# Antibody Fv design against archaeal Rpo5

Target, DNA-directed RNA polymerase subunit Rpo5: MKKIDPTHHELVPEHVVLEEEEVEDLLQIYNITRDKLPLIKAADPVVKAIGARPGQVVKIIRRGSPAGEAVTYRLIIK

Starting Fv, heavy and light variable domains: VH: EVQLVESGGGLVQPGGSLRLSCAASGYDFGRGRMNWVRQAPGKGLEWMGWISVFFGITIYADSVKGRFTFSLDTSKSTAYLQMNSLRAEDTAVYYCARSGKGGVMEYWGQGTLVTVSS VL: DIQMTQSPSSLSASVGDRVTITCKASQNIDDKLAWYQQKPGKAPKALIYSASNLQSGVPYRFSGSGSGTDFTLTISSLQPEDFATYYCQQSYSKPWTFGQGTKVEIK

The two are predicted to dock like this:
Amino acid sequence: MKKIDPTHHELVPEHVVLEEEEVEDLLQIYNITRDKLPLIKAADPVVKAIGARPGQVVKIIRRGSPAGEAVTYRLIIK
Amino acid sequence: EVQLVESGGGLVQPGGSLRLSCAASGYDFGRGRMNWVRQAPGKGLEWMGWISVFFGITIYADSVKGRFTFSLDTSKSTAYLQMNSLRAEDTAVYYCARSGKGGVMEYWGQGTLVTVSS
Amino acid sequence: DIQMTQSPSSLSASVGDRVTITCKASQNIDDKLAWYQQKPGKAPKALIYSASNLQSGVPYRFSGSGSGTDFTLTISSLQPEDFATYYCQQSYSKPWTFGQGTKVEIK
């Protein structure tokens, strides 16, 4: 089976790891705590490919929807 | 290394307009926040707001909301402050500043003086 | 809006003195407090972030403490280059606000 880099697949949304200051901003902007964020597993192929670790937050950018660009944020867990 | 350089300050009459520039280097313009802070002569610091492309958000302090507009040109790594309907109380040194850990403004430009006077 | 009140507004001190400046927030800001030093004609310089963490390159004679509403900046042994105006600033809630400043002058 050929190894595929999931970050380059056409249907995979862009994933950007937030710096800690950006996480602080995110939580303040939405007035939430870290535990209220949607989750993503560290074992997720894209999370592994970008080298992200549990405890970090990723910005997921989905393009090409009828509403244009959709953005979500997820906390990485084990 | 992050460097910020403001320009565009000068003398303007009340009711006038002026655009300030903040040229940045060593800074990923798609990340972080660019703050604008002003200081009237002999007075303290006043936060005016910040702009973030990363979150798609611009926040203005009430004192400047509606009269001032922040914008970015990512191709030139430059932030802009458009000031309209200027008043004498807008006379100040204007700084751009990038905030870092805990919201602290780690990097500041040298400031540019705006004088609003007849 | 969260108001930040510094005490004192000014003080006179000698080289070698221990200097303490306080900053009181009008409501809880957790540890979202920074301290800045500003010399005449210069931009502010960050000293402390998150109430107690020293910025890189800042001398160890500077320290910060406090949480909630009451915060302190301490200079353990004042040096000639420390004569400046000091500002606290909260980043807990928009609009972000500064204290009115504390001028430290040579006695």
């Amino acid at each position: 089976m050929k190894k595929i880099d999931p970050t380059h697949h056409e249907l995979v949304p862009e994933h950007v790891v937030l710096e800690e200051e950006e996480v602080e901003d995110l939580l303040q902007i939405y007035n939430i705590t870290r535990d209220k964020l949607p989750l993503i597993k560290a074992a997720d192929p894209v999370v592994k490919a970008i080298g992200a670790r549990p405890g970090q937050v990723v910005k997921i950018i989905r393009r090409g929807s009828p509403a244009g660009e959709a953005v979500t944020y997820r906390l990485i867990i084990k | 290394e992050v460097q910020l350089v403001e320009s565009g300050g000068g003398l303007v009459q009340p009711g006038g307009s002026l655009r300030l520039s903040c040229a940045a280097s060593g800074y990923d313009f798609g990340r972080g926040r660019m703050n604008w802070v002003r200081q009237a002569p002999g007075k303290g610091l006043e936060w005016m707001g910040w702009i973030s492309v990363f979150f798609g958000i611009t926040i203005y302090a009430d004192s400047v909301k509606g009269r001032f507009t922040f914008s970015l040109d990512t191709s030139k790594s430059t932030a802009y402050l458009q000031m309209n309907s200027l008043r004498a109380e807008d006379t100040a040194v204007y700084y751009c500043a990038r905030s870092g850990k805990g919201g602290v403004m780690e990097y500041w430009g040298q400031g540019t003086l705006v004088t609003v006077s007849s | 809006d969260i108001q930040m009140t510094q005490s004192p507004s000014s003080l006179s001190a000698s080289v070698g003195d221990r200097v303490t400046i306080t900053c009181k927030a009008s409501q809880n800001i957790d540890d979202k407090l920074a301290w800045y030093q500003q010399k005449p004609g210069k931009a502010p310089k960050a000293l402390i972030y998150s109430a107690s963490n020293l910025q890189s390159g800042v001398p160890y004679r500077f320290s910060g403490s406090g949480s909630g509403t009451d915060f302190t900046l301490t200079i353990s042994s004042l040096q000639p280059e420390d004569f400046a105006t000091y500002y606290c600033q909260q980043s807990y809630s928009k609009p972000w606000t500064f204290g009115q400043g504390t001028k430290v002058e040579i006695k």

The site is an acidic helical stretch of the target (Glu21, Glu22, Glu24, Asp25, Leu26, Gln28, Ile29, Tyr30), flanked by strand residues Val16, Val17, Lys59 and Tyr73 and loop residues Leu18 and Glu19. Initially, heavy CDR-H2 covers the hydrophobic side chains, heavy arginines pair with the acids, and light CDR-L3 hydrogen-bonds to Gln28.

All structures and binding effects here, however plausible, are computed predictions rather than measurements. Numbering is sequential along each chain. Antibody residues are marked heavy or light, and all others belong to the target. Each variant is compared with the parent sequence, the best design up to that point.

## The CDR-H2 tip and the acidic edge

The predicted outcome of heavy F54I with heavy G56N is improved engagement of the target. Heavy Phe54 lies against target Val16, Leu18, Glu22 and Lys59. The smaller isoleucine keeps Leu18, Glu22 and the backbone hydrogen bond to Lys59, while heavy 56 makes no lasting contact before or after. Salt bridges form from heavy Arg31 to Glu19 and light Lys94 to Asp25. A compact side chain may seat the loop better, though neither edit is tested alone. Both enter the parent sequence.

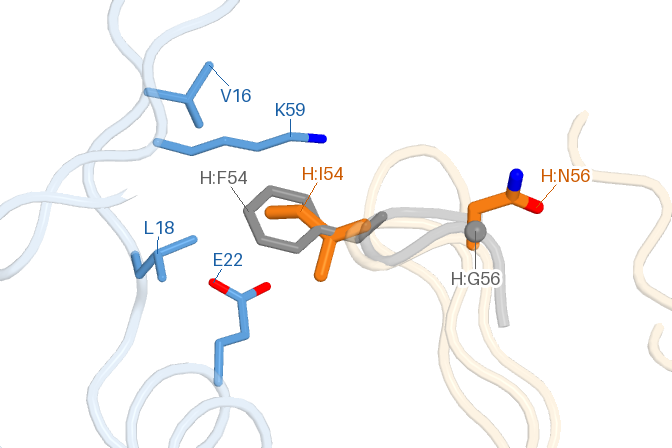
Heavy F54I and G56N near target Val16, Leu18, Glu22 and Lys59, with old side chains gray, new ones orange and target residues blue. In every panel, a dashed line is a polar contact in that particular model; a bond that most other predictions lack is treated as absent in the text.

Against the target, the form with heavy G103R and light S91F is predicted to perform worse than the parent sequence. In CDR-H3, arginine replaces a glycine that only grazes target Glu24, packing against Glu21 and Glu24 and forming a salt bridge with the latter. However, light 91 and light Trp96 lose hydrogen bonds to Gln28, and heavy Gly102 loses its bond to Glu24. The charge looks suitable, so the cost may come from the bulky phenylalanine. Neither edit is kept.

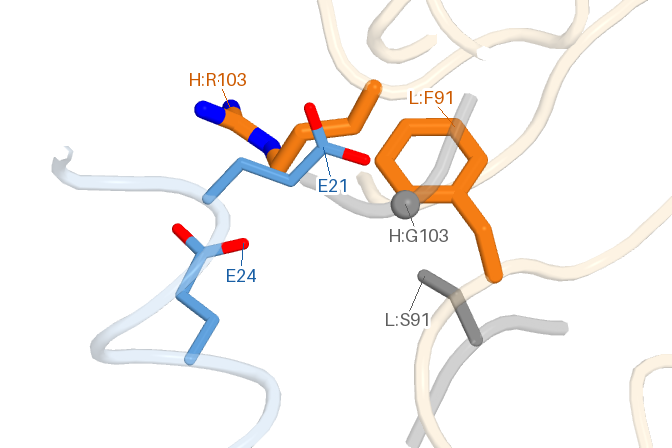
Heavy G103R and light S91F, with target Glu21 and Glu24.

Predicted affinity after heavy G100L is reduced. The CDR-H3 glycine only brushes target Glu21 and Glu24, whereas leucine rests against Glu19. The antibody shifts, separating heavy Trp50 from Ile29 and breaking the heavy Ile54 bond to Lys59. A hydrophobic group seems a poor match for this acidic edge, and glycine stays.

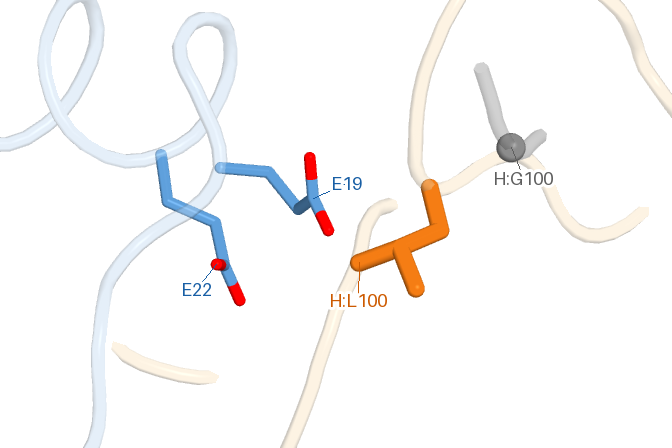
Heavy G100L near target Glu19 and Glu22, with the old binder overlaid on the new pose.

At a glance, heavy G100Y with light S93T seems to hurt modelled binding. The tyrosine also settles against target Glu19, and light 93 gives up its faint contact with Gln28. Heavy Lys101 replaces heavy Arg31 as the partner of Glu19, the heavy Gly102 bond moves from Glu24 to Glu21, and light Ser91 releases Gln28. The ring may be displacing CDR-H3, but the edits cannot be separated. Both are dropped.

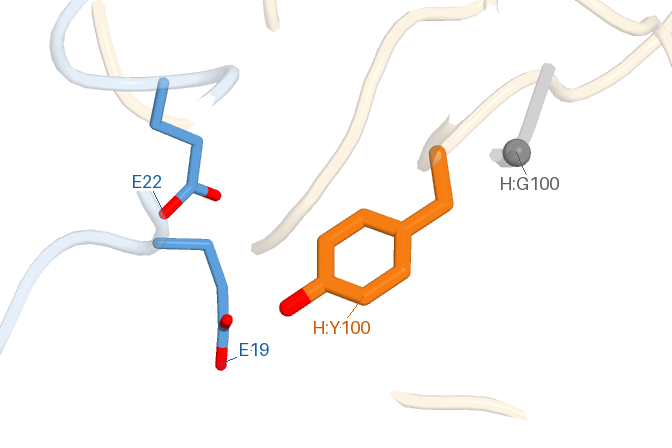
Heavy G100Y near target Glu19 and Glu22, with the old binder overlaid on the new pose.

## Loops along the target helix

The heavy W50Y variant is expected to bind about as well as the parent sequence. Tryptophan, at the base of CDR-H2, covers target Asp25 and Ile29. Tyrosine leaves Ile29 but still packs against Asp25 and hydrogen-bonds to it. Heavy Ser52 also gains a bond to Asp25, while heavy Ile54 and Gly102 lose theirs to Lys59 and Glu24. The exchanges appear to balance, and tryptophan remains.

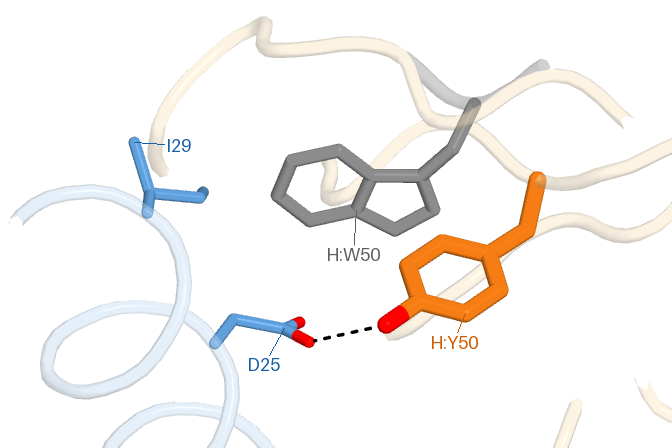
Heavy W50Y with target Asp25 and Ile29.

For the variant with heavy G102P and light K94Q, computed binding is weaker than that of the parent sequence. Proline packs against target Glu21 and Glu24 but lacks the backbone NH that glycine can offer Glu24. In CDR-L3, neutral glutamine loses the lysine's salt bridge to Asp25 and hydrogen bond to Gln28. Either loss could matter, and a new bridge from light Lys32 to Glu24 apparently falls short of compensating. Neither edit carries forward.

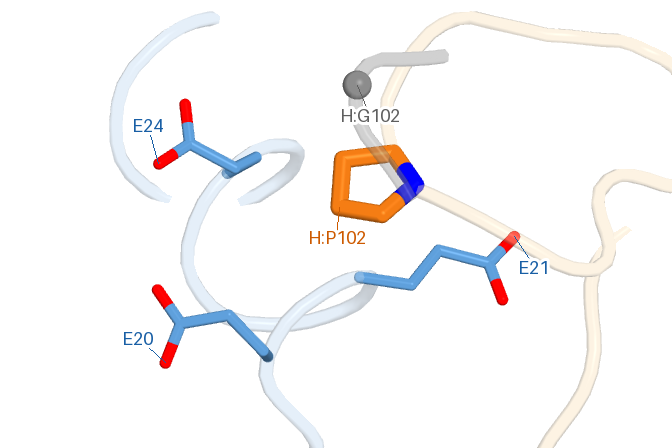
Heavy G102P with target Glu20, Glu21 and Glu24.

Heavy G102S with light S91G brings a predicted loss in engagement. Serine at heavy 102 preserves the backbone bond to target Glu24, but light 91 loses its bond to Gln28. The salt bridges from light Lys94 to Asp25 and heavy Arg31 to Glu19 also disappear. Glycine may loosen CDR-L3, although the pairing leaves the cause open. The parent sequence stands.

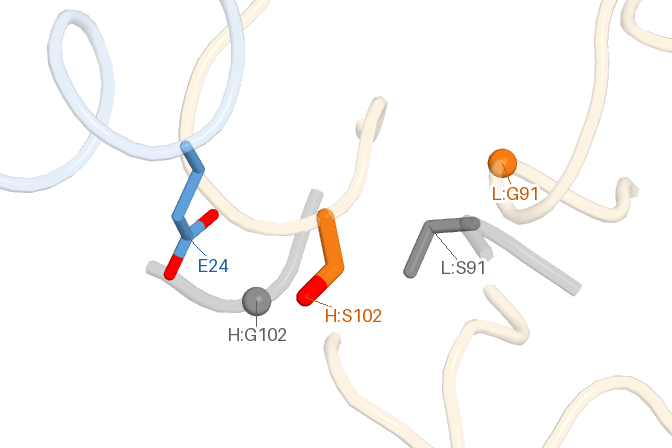
Heavy G102S and light S91G, with target Glu24.

The heavy I54P form is predicted to perform worse than the parent sequence. Proline keeps target Glu22 but loses Leu18 and the backbone bond to Lys59. The antibody shifts, pulling heavy Phe55 off Leu18 and heavy Trp50 off Ile29. Proline's constrained backbone probably reshapes the loop tip, so isoleucine is retained.

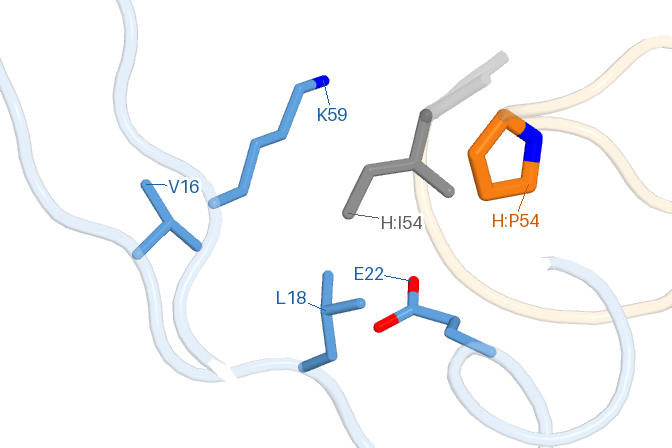
Heavy I54P with target Val16, Leu18, Glu22 and Lys59.

Modelled affinity after heavy I57L is reduced. Both isomers pack against target Ile29 from CDR-H2, and the only reported loss is the bond from heavy Gly102 to Glu24. The contacts do not really explain this result. Isoleucine stays.

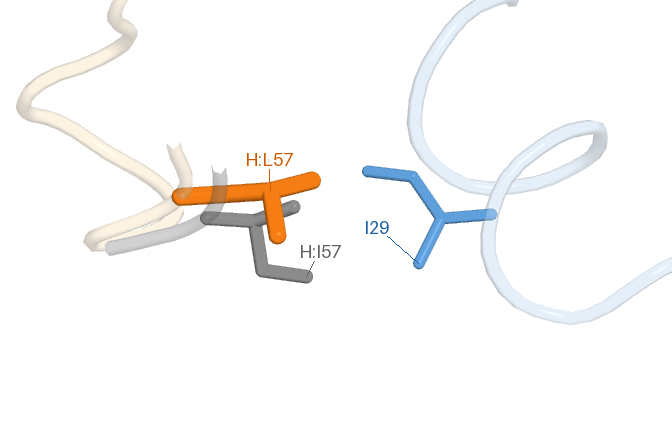
Heavy I57L with target Ile29.

In brief, heavy R98H with heavy G100N seems to hurt predicted binding. Heavy Arg98 is only just within reach of target Glu19, and histidine makes no lasting contact. The asparagine merely skims Glu21. Heavy Arg31 loses Glu19, and the bonds from heavy Gly102 to Glu24 and light Ser91 to Gln28 break. Removing positive charge beside an acidic surface may contribute, as may a change in loop shape. Both edits are discarded.

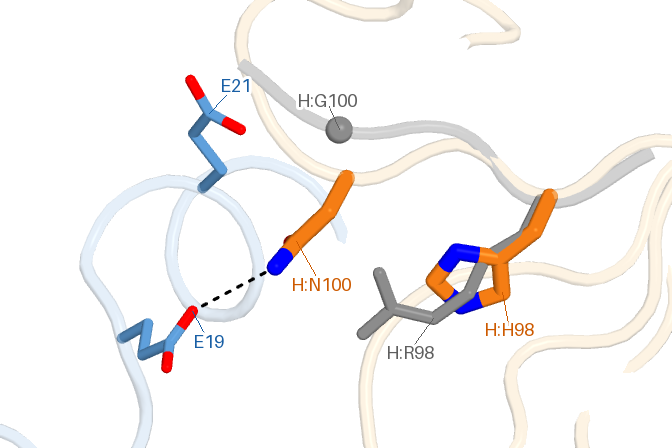
Heavy G100N and R98H near target Glu19 and Glu21, with the old binder overlaid on the new pose.

## Heavy 55 and the hydrophobic patch

The heavy F55E variant is expected to bind far worse. Phenylalanine nestles among target Leu18, Glu22, Leu26, Ile29 and Tyr73. With glutamate, no reliable placement of the antibody emerges, so new contacts cannot be described. A carboxylate would probably be costly to bury here and be repelled by Glu22 and Asp25. The edit is dropped.

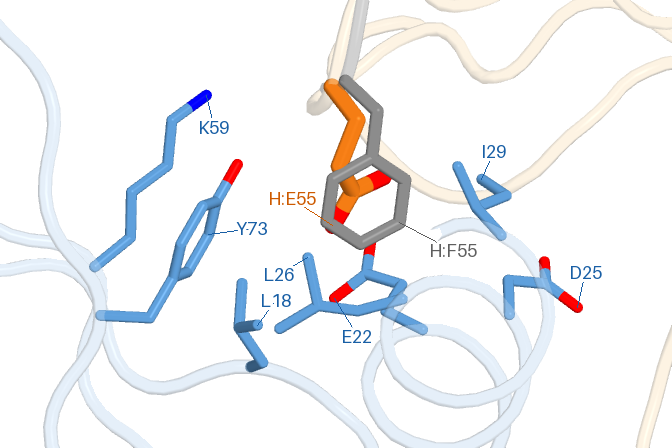
Heavy F55E with target Leu18, Glu22, Asp25, Leu26, Ile29, Lys59 and Tyr73.

For heavy F55L with heavy T58I, computed binding is stronger than that of the parent sequence. Leucine keeps target Glu22, Leu26 and Tyr73, gives up Leu18 and Ile29, and adds Asp25. Heavy 58 stays clear of the target with either residue. Heavy Gly32 gains a backbone bond to Glu22 and light Lys32 pairs with Glu24, although heavy Arg31 loses Glu19 and heavy Gly102 loses Glu24. Leucine may fit the patch more comfortably, but an indirect effect of heavy Ile58 is also possible. Both join the parent sequence.

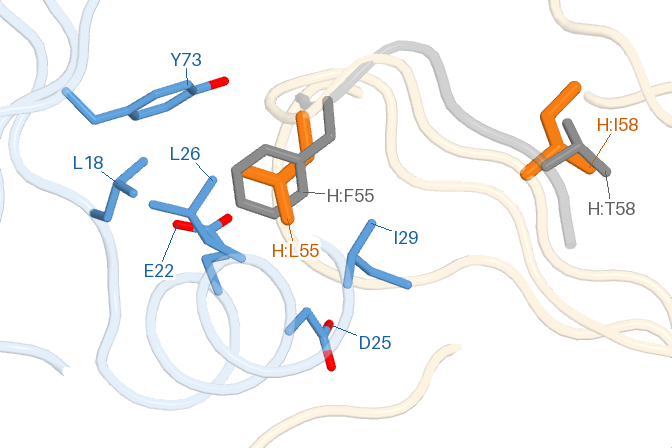
Heavy F55L and T58I, with target Leu18, Glu22, Asp25, Leu26, Ile29 and Tyr73.

The predicted outcome of heavy L55Y is a large loss of engagement. Leucine's packing against target Glu22, Asp25, Leu26 and Tyr73 gives way to a complex too uncertain to interpret. Since phenylalanine is accommodated earlier, the likely problem is the hydroxyl, which adds length and polarity in a tight, nonpolar spot. Leucine remains.

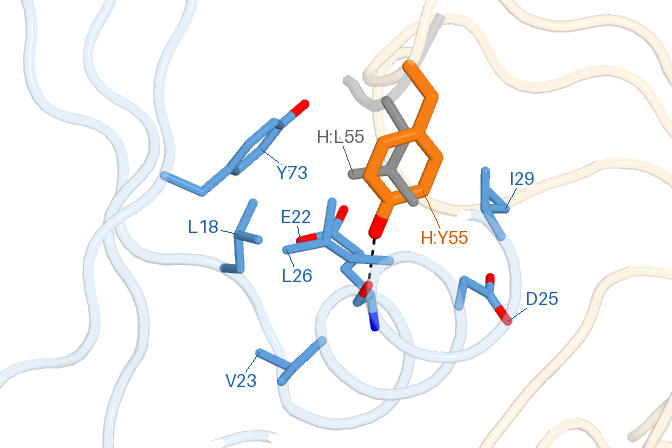
Heavy L55Y with target Leu18, Glu22, Val23, Asp25, Leu26, Ile29 and Tyr73.

## The rim of the site

The form with heavy I59M and heavy G100K is predicted to perform on a par with the parent sequence. Methionine packs against target Ile29 as isoleucine does. Lysine, unlike glycine, forms a salt bridge with Glu19, and its charge may suit this edge better than the neutral replacements do. Meanwhile, light Lys32 loses Glu24 and light Tyr92 loses Gln28, perhaps cancelling the gain. Neither edit is adopted.

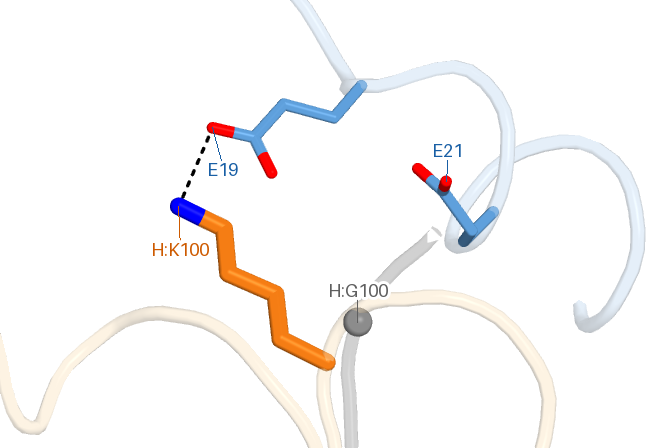
Heavy G100K with target Glu19 and Glu21.

Expected affinity after light Y92K is essentially unchanged. The backbone bond from this CDR-L3 position to target Gln28 fades to a glancing contact, and heavy Arg33 stops packing against Asp25. These contacts seem dispensable here, but with nothing gained, tyrosine stays.

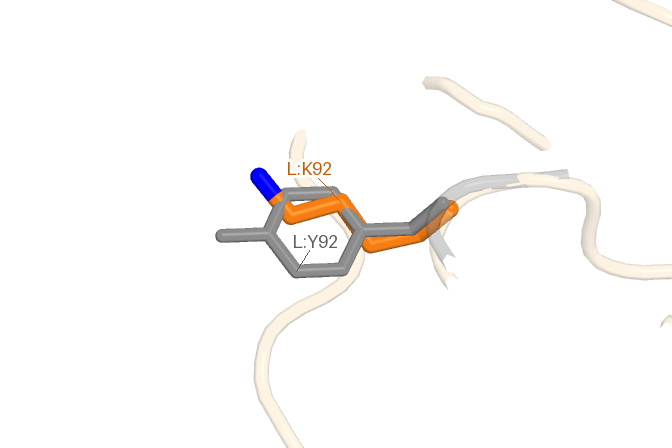
Light Y92K, with no target residue close enough to be drawn.

In short, heavy G103H seems to help modelled binding. Where glycine makes no lasting contact, histidine packs against target Glu21 and hydrogen-bonds to Glu24. Heavy Arg33 moves from Asp25 to Glu19, heavy Gly102 bonds to Glu21, and heavy Trp50 regains Ile29. A polar ring appears to fill unused space beside the acids. Arginine reaches the same residues earlier, so its poorer result may reflect the accompanying light S91F. The histidine is kept.

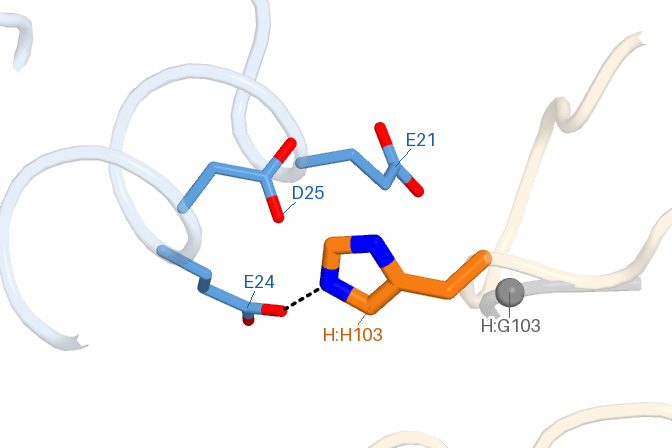
Heavy G103H with target Glu21, Glu24 and Asp25.

## The assembled interface

The best design carries heavy F54I, F55L, G56N, T58I and G103H, with the light chain unchanged. Its predicted binding is far better than that of the starting Fv, and its interface is modelled with moderate confidence.

Final Fv: VH: EVQLVESGGGLVQPGGSLRLSCAASGYDFGRGRMNWVRQAPGKGLEWMGWISVILNIIIYADSVKGRFTFSLDTSKSTAYLQMNSLRAEDTAVYYCARSGKGHVMEYWGQGTLVTVSS VL: DIQMTQSPSSLSASVGDRVTITCKASQNIDDKLAWYQQKPGKAPKALIYSASNLQSGVPYRFSGSGSGTDFTLTISSLQPEDFATYYCQQSYSKPWTFGQGTKVEIK

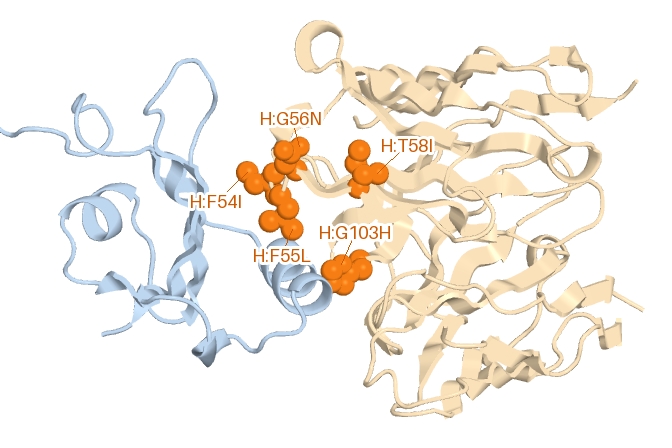
The whole final complex, with the target pale blue, the binder pale orange and side chains that differ from the start shown as orange spheres.

The predictions favor a hydrophobic CDR-H2 surrounded by basic and hydrogen-bonding groups. Heavy 55 is the most sensitive position tested and needs a nonpolar side chain, such as leucine, against target Leu26 and Tyr73. Isoleucine suits heavy 54 beside Glu22 and Lys59, as well as heavy 57 on Ile29, while heavy 50 accepts tryptophan or tyrosine over Asp25. Along the acidic face, the favored design sets heavy His103 against Glu21 and Glu24, and pairs heavy Arg31 with Glu22, heavy Arg33 with Glu19, light Lys32 with Glu24 and light Lys94 with Asp25.

The predictions argue against glutamate or tyrosine at heavy 55, proline at heavy 54, leucine at heavy 57 and bulky neutral residues at heavy 100. More tentatively, because the evidence comes from paired edits, they favor leaving heavy Arg98, heavy Gly102, light Ser91 and light Lys94 alone.